The target was a DUF309 domain-containing protein from a Poribacteria bacterium, possibly one domain of the full protein: MSTRPSESMDKKAALKKGIQEFNDGDYFECHETLEDVWMIEVGPDRPFYQGLLQLSVGCFHLLNRNYVGAESQWSKAHTKLIAFGDQHLGVELKALTEGILRCQEMLAMVQNGQRKNFDPSIIPHIQYT

The starting design was a 63-residue minibinder: NELTPEQQLEERVKSPAKAIIRAAKSLLRRARAAGLTAENSQIARTLEEIIRENQIVVFSFYQ

A model of the two together, with the target as the first chain:
């Protein structure tokens, strides 16, 4: 008996794990966890998982001083996540996407010389229920 | 699962970098179980840098 890849993975548990990794600052691990879900997701939630993993990659880039990569990934994440409204799959997206915008604004100020340093404490936590 | 030529080239670097990360993490777990930390061991520090450098390589394909 064969199973479809999506049936062999507990997407809800993987989402929860990825969110926990993100909120712990484990951005590479979060990306790996969510990429596994994204690779097997064939339905309308596929860009939702991609948006979350791109957010995590952006945060990794930021902490490793790749500001161009951080801005690029955060922009792609924001575009995908706003399509899902204020809440999706238990995630509070309004607060999250507003947090991404604040990160983009601060990064732009760092890149144009208005700020010396990015303050990583403004990276939003993902609120999940 | 058909990758573009560009994606195929990226996987030829990305997949080995991920394998290095996994192996180095396994070795780091063993080192930590033996009491080797970044504070007391060049082995632990080297493994941590290997992990970070290869994570950066993987994420260079996500820009």
């Amino acid at each position: 008996m064969s199973t479809r890849p999506s049936e062999s993975m507990d997407k809800k548990a993987a989402l929860k794990k990825g969110i926990q990794e993100f909120n712990d600052g484990d951005y590479f691990e979060c990306h790996e966890t969510l990429e596994d879900v994204w690779m097997i997701e064939v339905g309308p939630d596929r860009p939702f998982y991609q948006g979350l993993l791109q957010l995590s990659v952006g945060c990794f880039h930021l902490l490793n001083r790749n500001y161009v990569g951080a801005e690029s990934q955060w922009s792609k994440a924001h575009t995908k996540l706003i399509a899902f409204g204020d809440q999706h799959l238990g995630v509070e997206l309004k607060a999250l996407t507003e947090g991404i915008l604040r990160c983009q604004e601060m990064l732009a100020m760092v890149q144009n010389g208005q700020r010396k340093n990015f303050d990583p404490s403004i990276i939003p936590h993902i609120q999940y229920t | 699962n058909e990758l573009t030529p560009e994606q195929q080239l990226e996987e030829r670097v990305k997949s080995p970098a991920k394998a290095i990360i996994r192996a180095a993490k396994s070795l780091l777990r063993r080192a930590r179980a033996a009491g080797l930390t970044a504070e007391n061991s060049q082995i632990a520090r080297t493994l941590e840098e290997i992990i970070r450098e290869n994570q950066i390589v993987v994420f260079s394909f996500y820009q």

The site was mostly helical. It combined a nonpolar patch (Phe28, Leu53, Val57, Phe60), acidic residues (Glu29, Glu32, Glu35), two histidines (His31, His61) and a largely polar stretch from Asn64 to Lys76. The binder met it with two helices and a C-terminal tail. All structures and binding outcomes described here were predicted by computation, not measured.

## Variant 1: K18R+K25W+Q55E+F59H

Binder Lys18 formed salt bridges with target Glu32 and Glu35, and Lys25 with Glu29. Binder Gln55 lay against target Phe28 and Phe60, while Phe59 nestled among Phe28, His31, Val57 and Phe60, its backbone hydrogen-bonded to His61.

The variant was predicted to engage the target far less strongly than the starting design, which remained the incumbent. No reliable pose emerged. Added acidity near target Glu29 and a more polar ring in the nonpolar patch were both plausible causes.

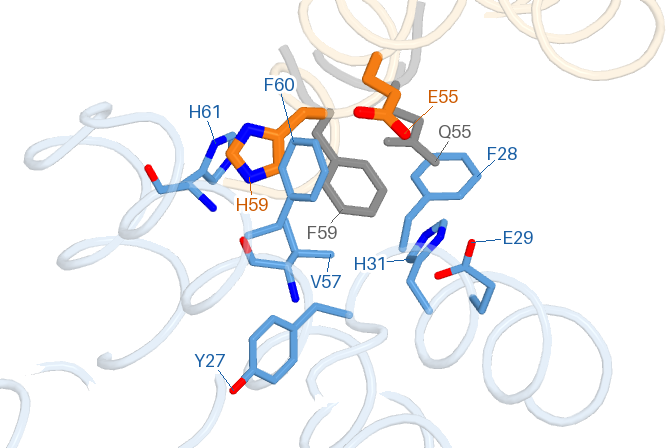
F59H and Q55E overlaid on the earlier pose near target Phe28, Glu29 and Phe60, with old side chains gray, new ones orange and target residues blue. Throughout, dashed lines are the polar contacts of just the one model drawn; the text follows the consensus of the predictions, so the two can differ.

## Variant 2: R52A+Q55G+F59P+Q63N

Besides Gln55 and Phe59, this changed binder Arg52, hydrogen-bonded to target Asn64, and Gln63, bonded to target Asn66 and, through its backbone, Lys76.

Affinity was estimated to be far below the incumbent's, and the binder could not be placed with confidence. Glycine and proline may have destabilized the second helix while removing packing surface.

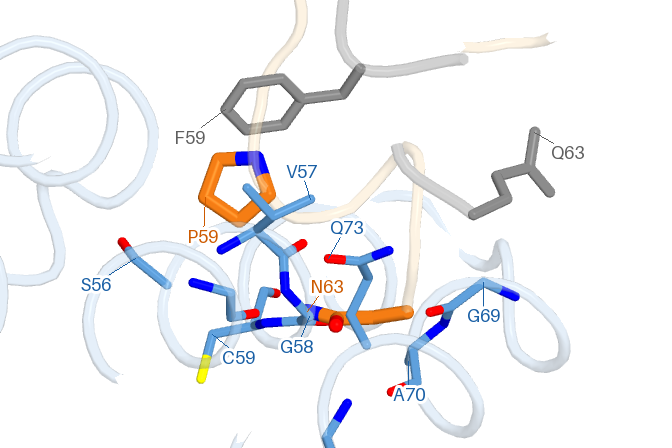
F59P and Q63N overlaid on the earlier pose, with target Val57, Gly69 and Gln73.

## Variant 3: K18Y+I21D+Y62S+Q63R

Along with Lys18 and Gln63, this replaced binder Ile21, which touched target Phe28, and Tyr62. That tyrosine rested on target His31, hydrogen-bonded to Glu35 and made backbone bonds to His61 and Gln73.

The modelled interface became much weaker, with no dependable pose. Losing both binder partners of target Glu35 may have contributed, although no change was isolated.

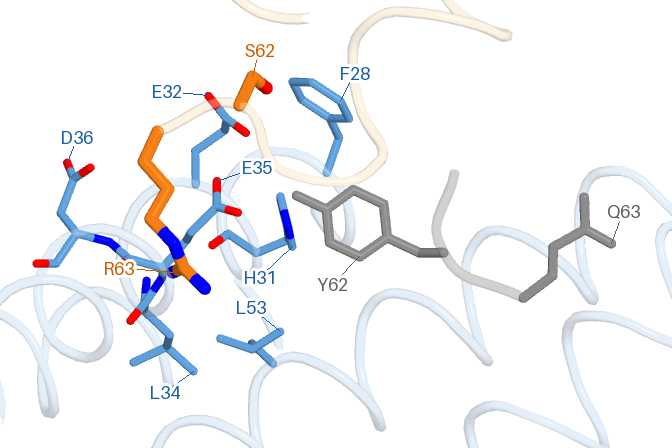
Q63R and Y62S overlaid on the earlier pose, with target His31, Glu35 and Leu53.

## Variant 4: V13I

Binder Val13, in the first helix, had no persistent contact with the target.

V13I made essentially no difference to predicted binding and was not kept. Isoleucine also stayed clear of the target. The bond from binder Gln63 to target Asn66 disappeared without evident cost.

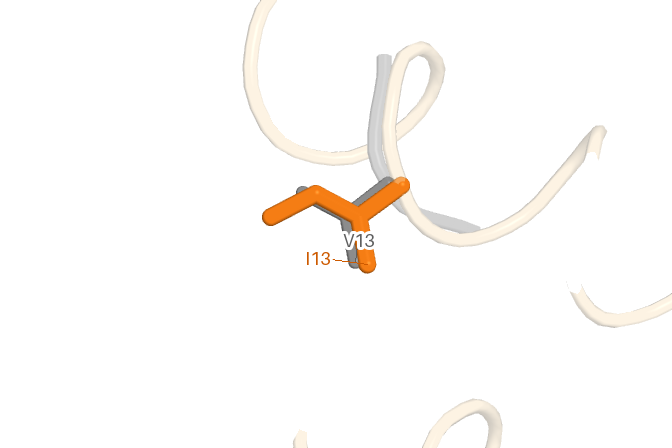
V13I, with no target residue near enough to be drawn.

## Variant 5: R52Q

Binder Arg52, in the second helix, hydrogen-bonded to target Asn64.

With R52Q, the binder was predicted to rank alongside the incumbent, which stayed. Glutamine preserved the bond, suggesting that this position did not need a positive charge.

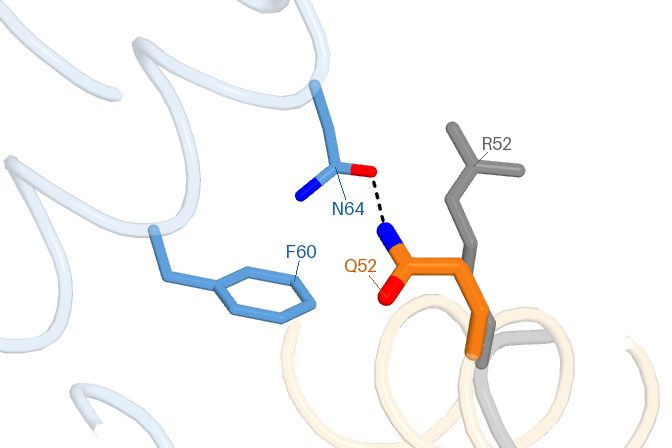
R52Q beside target Phe60 and Asn64.

## Variant 6: Q55L

Binder Gln55 lay against the rings of target Phe28 and Phe60.

With Q55L, the computed association deteriorated sharply, leaving no trustworthy pose. Leucine might seem suited to aromatic neighbours, but target Glu29 was also close, and a branched nonpolar tip may have fitted poorly there.

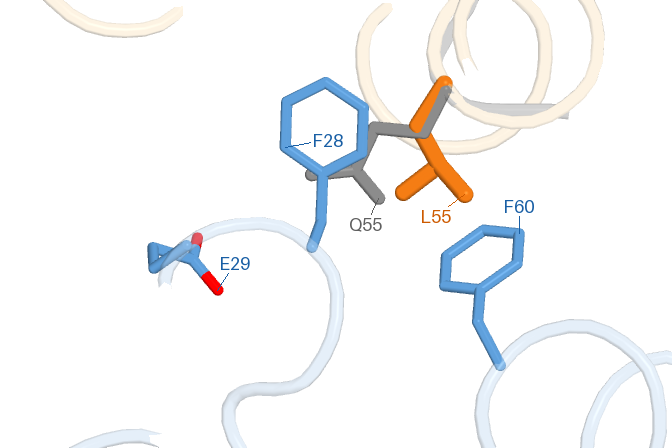
Q55L overlaid on the earlier pose, with target Phe28, Glu29 and Phe60.

## Variant 7: I21S

Binder Ile21 reached from the first helix to target Phe28.

The I21S variant was predicted to engage the target about as strongly as the incumbent and was not adopted. Serine lost the contact, which therefore seemed to contribute little.

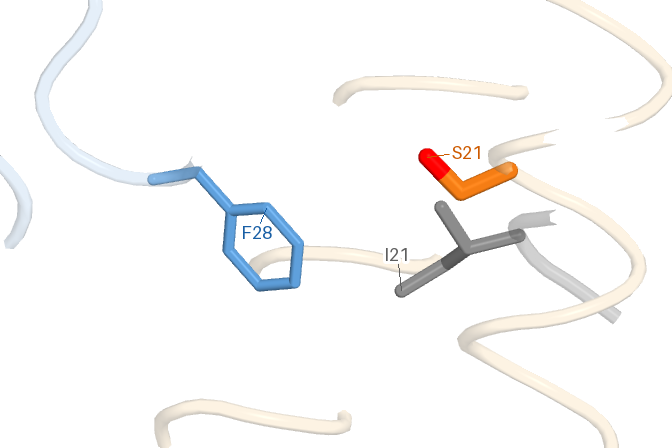
I21S beside target Phe28.

## Variant 8: F59W

Binder Phe59 occupied the hollow lined by target Phe28, His31, Val57 and Phe60.

The F59W variant's estimated affinity was far below the incumbent's, and its placement was uncertain. Tryptophan's larger ring system probably exceeded the available room.

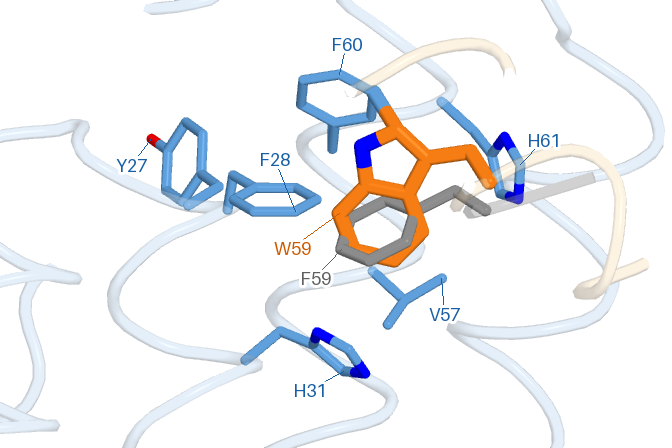
F59W among target Phe28, His31, Val57 and Phe60.

## Variant 9: R52F

Binder Arg52 offered a polar partner to target Asn64.

Under R52F, the modelled interface became weaker. Phenylalanine rested against Asn64 without hydrogen bonding, and binder Gln63 lost its bond to target Asn66. Since glutamine had been tolerated, position 52 appeared to prefer a hydrogen-bonding side chain.

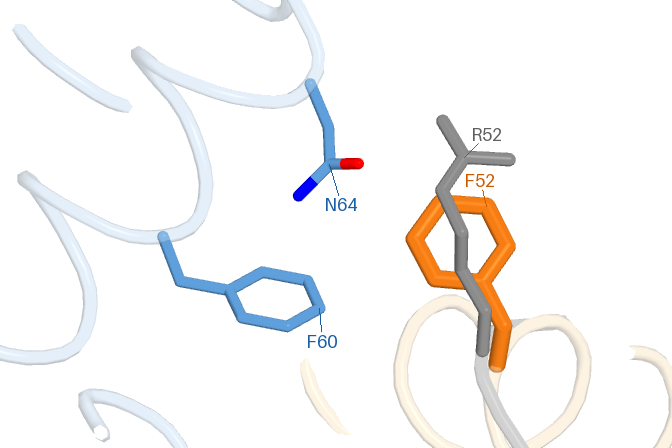
R52F beside target Phe60 and Asn64.

## Variant 10: K25Y+R52V+Q55E+F59Y

These changes replaced the binder's partners for target Glu29 (Lys25), Asn64 (Arg52) and the nonpolar patch (Gln55 and Phe59).

Together they made predicted binding far weaker, with no credible pose. Possible causes included the lost salt bridge, a new acid near target Glu29 and a tyrosine hydroxyl crowding the hollow.

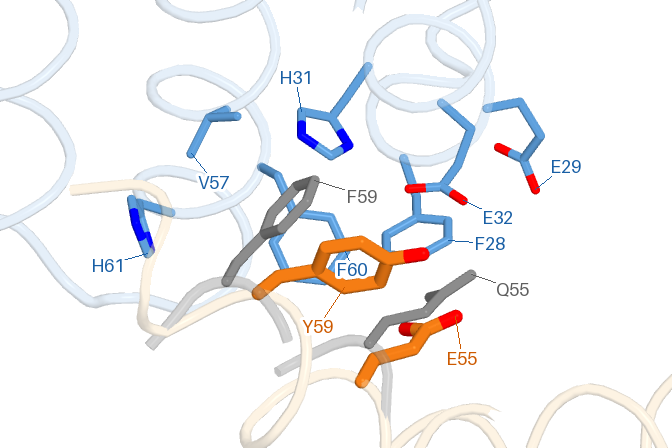
F59Y and Q55E overlaid on the earlier pose, with target Phe28, Glu29 and Val57.

## Variant 11: R52M+Q55H+I56Y+F59W

All these changes lay in the second helix. Binder Ile56 touched target Phe60 and Asn64, near the contacts already described for Arg52, Gln55 and Phe59.

The binder was predicted to rank far below the incumbent and found no convincing pose. F59W had done the same alone, so little could be learned about the other changes.

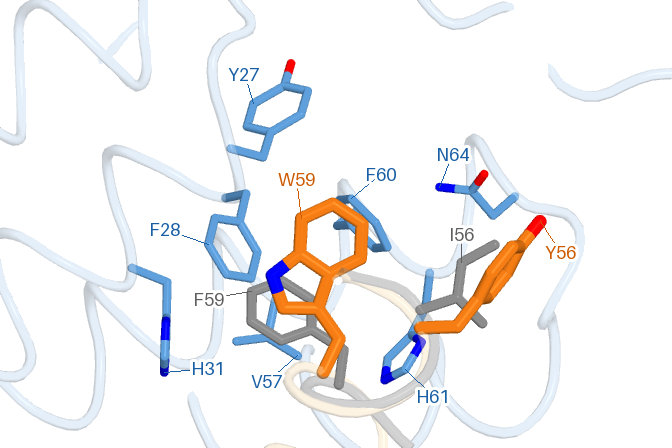
F59W and I56Y overlaid on the earlier pose, with target Phe28, Phe60 and Asn64.

## Variant 12: Q7E+R52Q+Q55K+F59L

Binder Gln7 had no lasting target contact. Arg52 bonded to target Asn64, and Gln55 and Phe59 covered the nonpolar patch.

The computed association improved, and this variant became the incumbent, carrying all four changes forward. Binder Lys55 still lay on target Phe28 and Phe60 and added a salt bridge to Glu29. Leu59 retained the phenylalanine's contacts, Gln52 kept the Asn64 bond, and Glu7 remained off the interface. Binder Lys18 lost its bridge to target Glu32.

Lysine's hydrocarbon stem and charged tip plausibly suited aromatic rings bordered by an acid, and leucine may have fitted the hollow more easily. Only R52Q had been tried alone, with no clear effect, so credit could not be assigned.

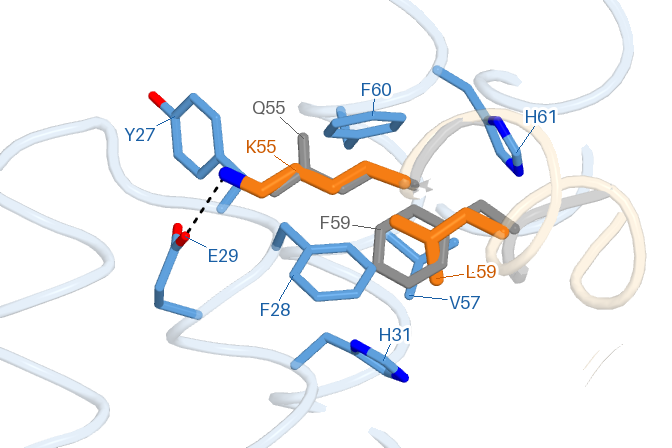
F59L and Q55K with target Phe28, Glu29, His31, Val57 and Phe60.

## Variant 13: K14T+K25D+K55N+L59Q

Binder Lys14 grazed target Glu35, Lys25 and Lys55 both paired with Glu29, and Leu59 filled the hollow.

The variant was predicted to engage the target far less strongly than the incumbent, and its pose was unresolved. Removing both positive partners of target Glu29, adding an acid and making position 59 polar could each have hurt.

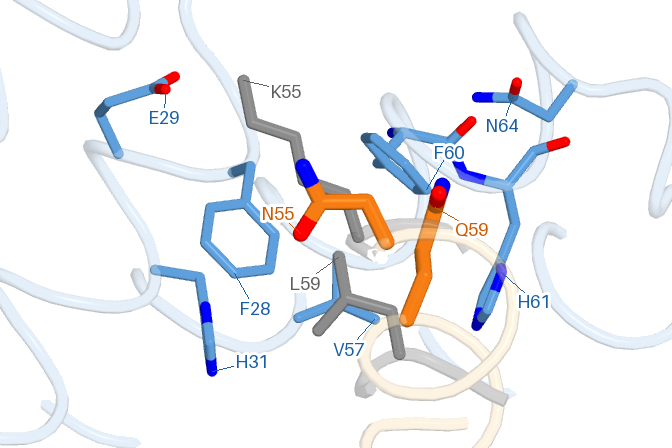
L59Q and K55N overlaid on the earlier pose, with target Phe28, Glu29 and Phe60.

## Variant 14: K55F

Binder Lys55 lay across target Phe28 and Phe60 and paired with Glu29.

Estimated affinity fell far below the incumbent's, with no reliable placement. The lost salt bridge was probably only part of the reason, because the original glutamine had lacked it too. As with leucine, a bulky, wholly nonpolar side chain seemed unsuitable.

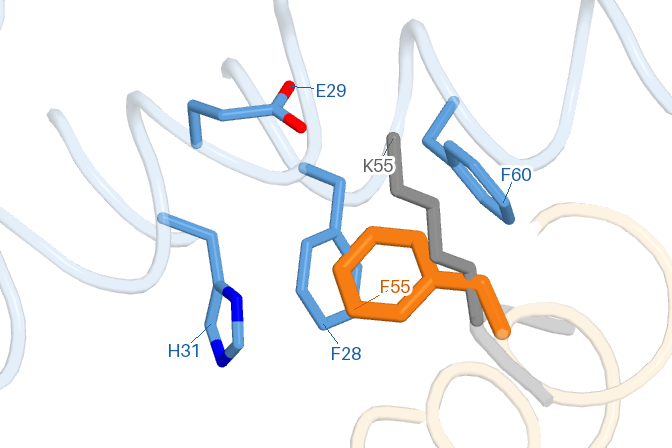
K55F overlaid on the earlier pose, with target Phe28, Glu29 and Phe60.

## Variant 15: I21F

Binder Ile21 still leaned on target Phe28.

Under I21F, the modelled interface weakened. Phenylalanine kept that contact, so the contacts did not explain the decline. Given that serine had been tolerated, excess bulk was one possibility.

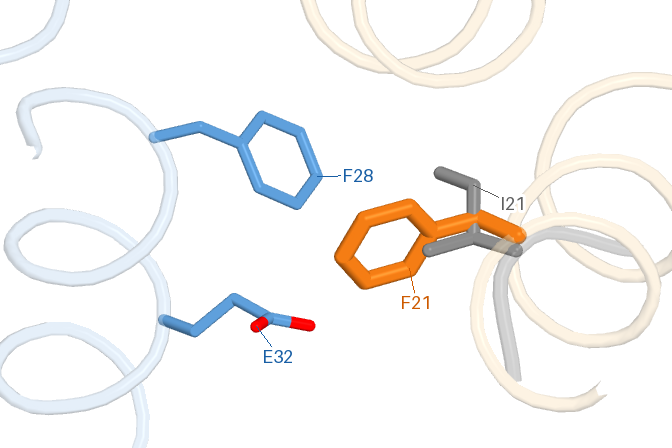
I21F near target Phe28 and Glu32.

## Variant 16: K18R+K55E+Y62F+Q63L

Binder Lys18 paired with target Glu35, and Lys55 with Glu29. Binder Tyr62 hydrogen-bonded to target His31 and Glu35 and touched Val57. Its backbone bonded to target His61 and Gln73, and that of Gln63 to Gln73 and Lys76.

These changes made predicted binding weaker. Binder Arg18 bridged target Glu32 and Glu35, but Glu55 put like charge beside Glu29. Binder Phe62 gained contact with target Leu53 while losing the bonds to His31, Glu35 and His61, and Leu63 only brushed the surface. Repulsion and lost hydrogen bonds probably outweighed the gains.

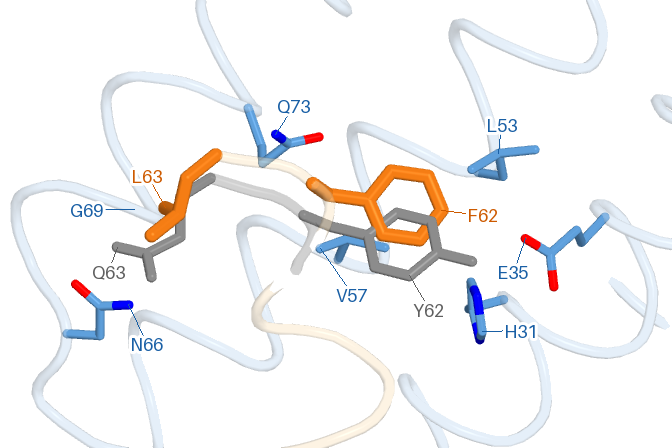
Y62F and Q63L with target His31, Glu35, Leu53 and Gln73.

## Variant 17: I43T

Binder Ile43, in the second helix, made no consistent target contact.

With I43T, the binder was predicted to rank above the incumbent and replaced it. Threonine also stayed off the target, and binder Tyr62 lost its backbone bond to target Gln73. The contacts did not account for the gain, which may have arisen within the binder's own fold.

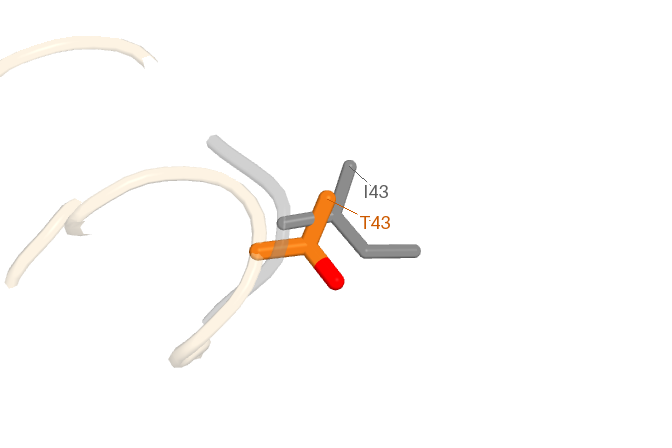
I43T, with no target residue within drawing range.

## Variant 18: K18R+K25R+L59S+Q63A

Binder Lys18 and Lys25 paired with target Glu35 and Glu29, respectively, and Leu59 filled the hollow. Binder Gln63 bonded to target Asn66, touched Gly69 and made a backbone bond to Lys76.

The computed association deteriorated greatly. The arginines preserved the salt bridges, and Arg25 added one to target Glu32. However, binder Ser59 lost contact with target Phe28, His31 and Val57, and Ala63 kept only its backbone bond. The emptied hollow was the likeliest cause, though it was not tested separately.

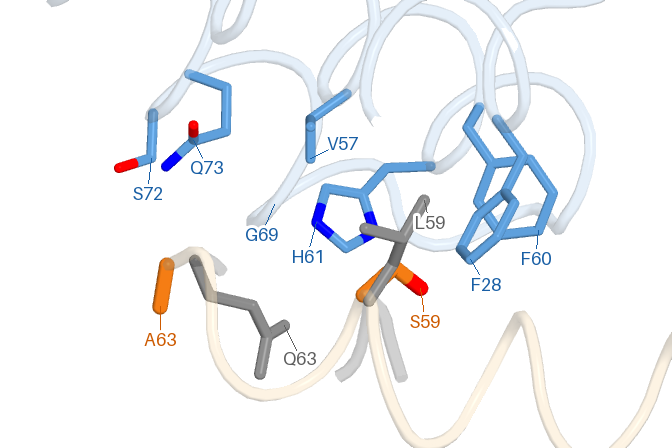
L59S and Q63A with target Phe28, Val57, Phe60 and Gly69.

## Variant 19: Q63M

Binder Gln63, at the end of the tail, contacted target Asn66, Gly69 and Lys76.

The Q63M variant was predicted to engage the target about as strongly as the incumbent and was not retained. Methionine kept the Gly69 contact and the backbone bond to Lys76, so the lost Asn66 bond appeared dispensable.

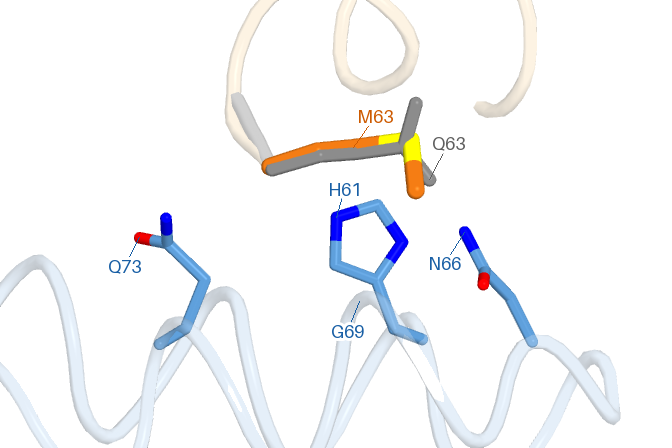
Q63M near target Asn66, Gly69 and Gln73.

## The final design and the target's preferences

The best design was variant 17, carrying Q7E+I43T+R52Q+Q55K+F59L. Its interface was modelled with confidence, and its predicted binding was far better than the starting design's.

Its sequence was: NELTPEEQLEERVKSPAKAIIRAAKSLLRRARAAGLTAENSQTARTLEEIIQENKIVVLSFYQ

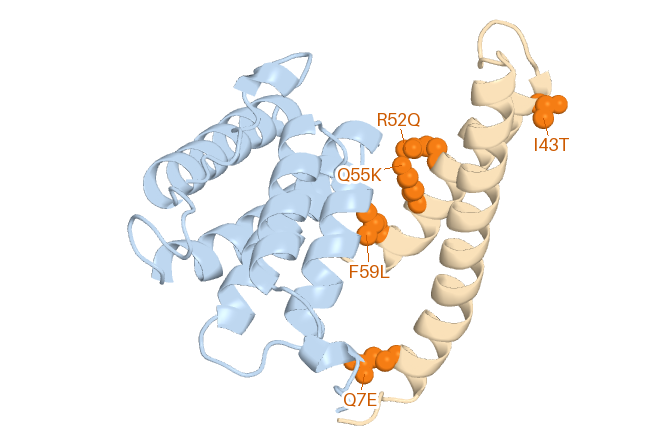
The final complex, with the target pale blue, the binder pale orange and side chains that differ from the start as orange spheres.

The predictions favored an interface centred on binder positions 55 and 59. Position 59 suited a moderately sized hydrophobic side chain, leucine or phenylalanine, among target Phe28, His31, Val57 and Phe60. Tryptophan fared badly there, as did every combination with a polar residue or proline. Position 55 suited a long side chain with a polar tip, and the best design used lysine to cross the target's phenylalanines and reach Glu29. Leucine and phenylalanine were strongly disfavored at that position.

Around this centre, the favored designs kept lysines at binder positions 18 and 25 facing target Glu35 and Glu29, and Tyr62 bonded to Glu35, although none was tested alone. Ile56 and Val58 completed the packing on target Phe60 and Phe28. Position 52 preferred a hydrogen-bonding partner for target Asn64, position 21 tolerated shrinking better than enlarging, and position 63 accepted methionine. Away from the interface, Thr43 was favored over isoleucine. Overall, the predictions argued against acids near target Glu29, added aromatic bulk, and leaving the nonpolar hollow unfilled.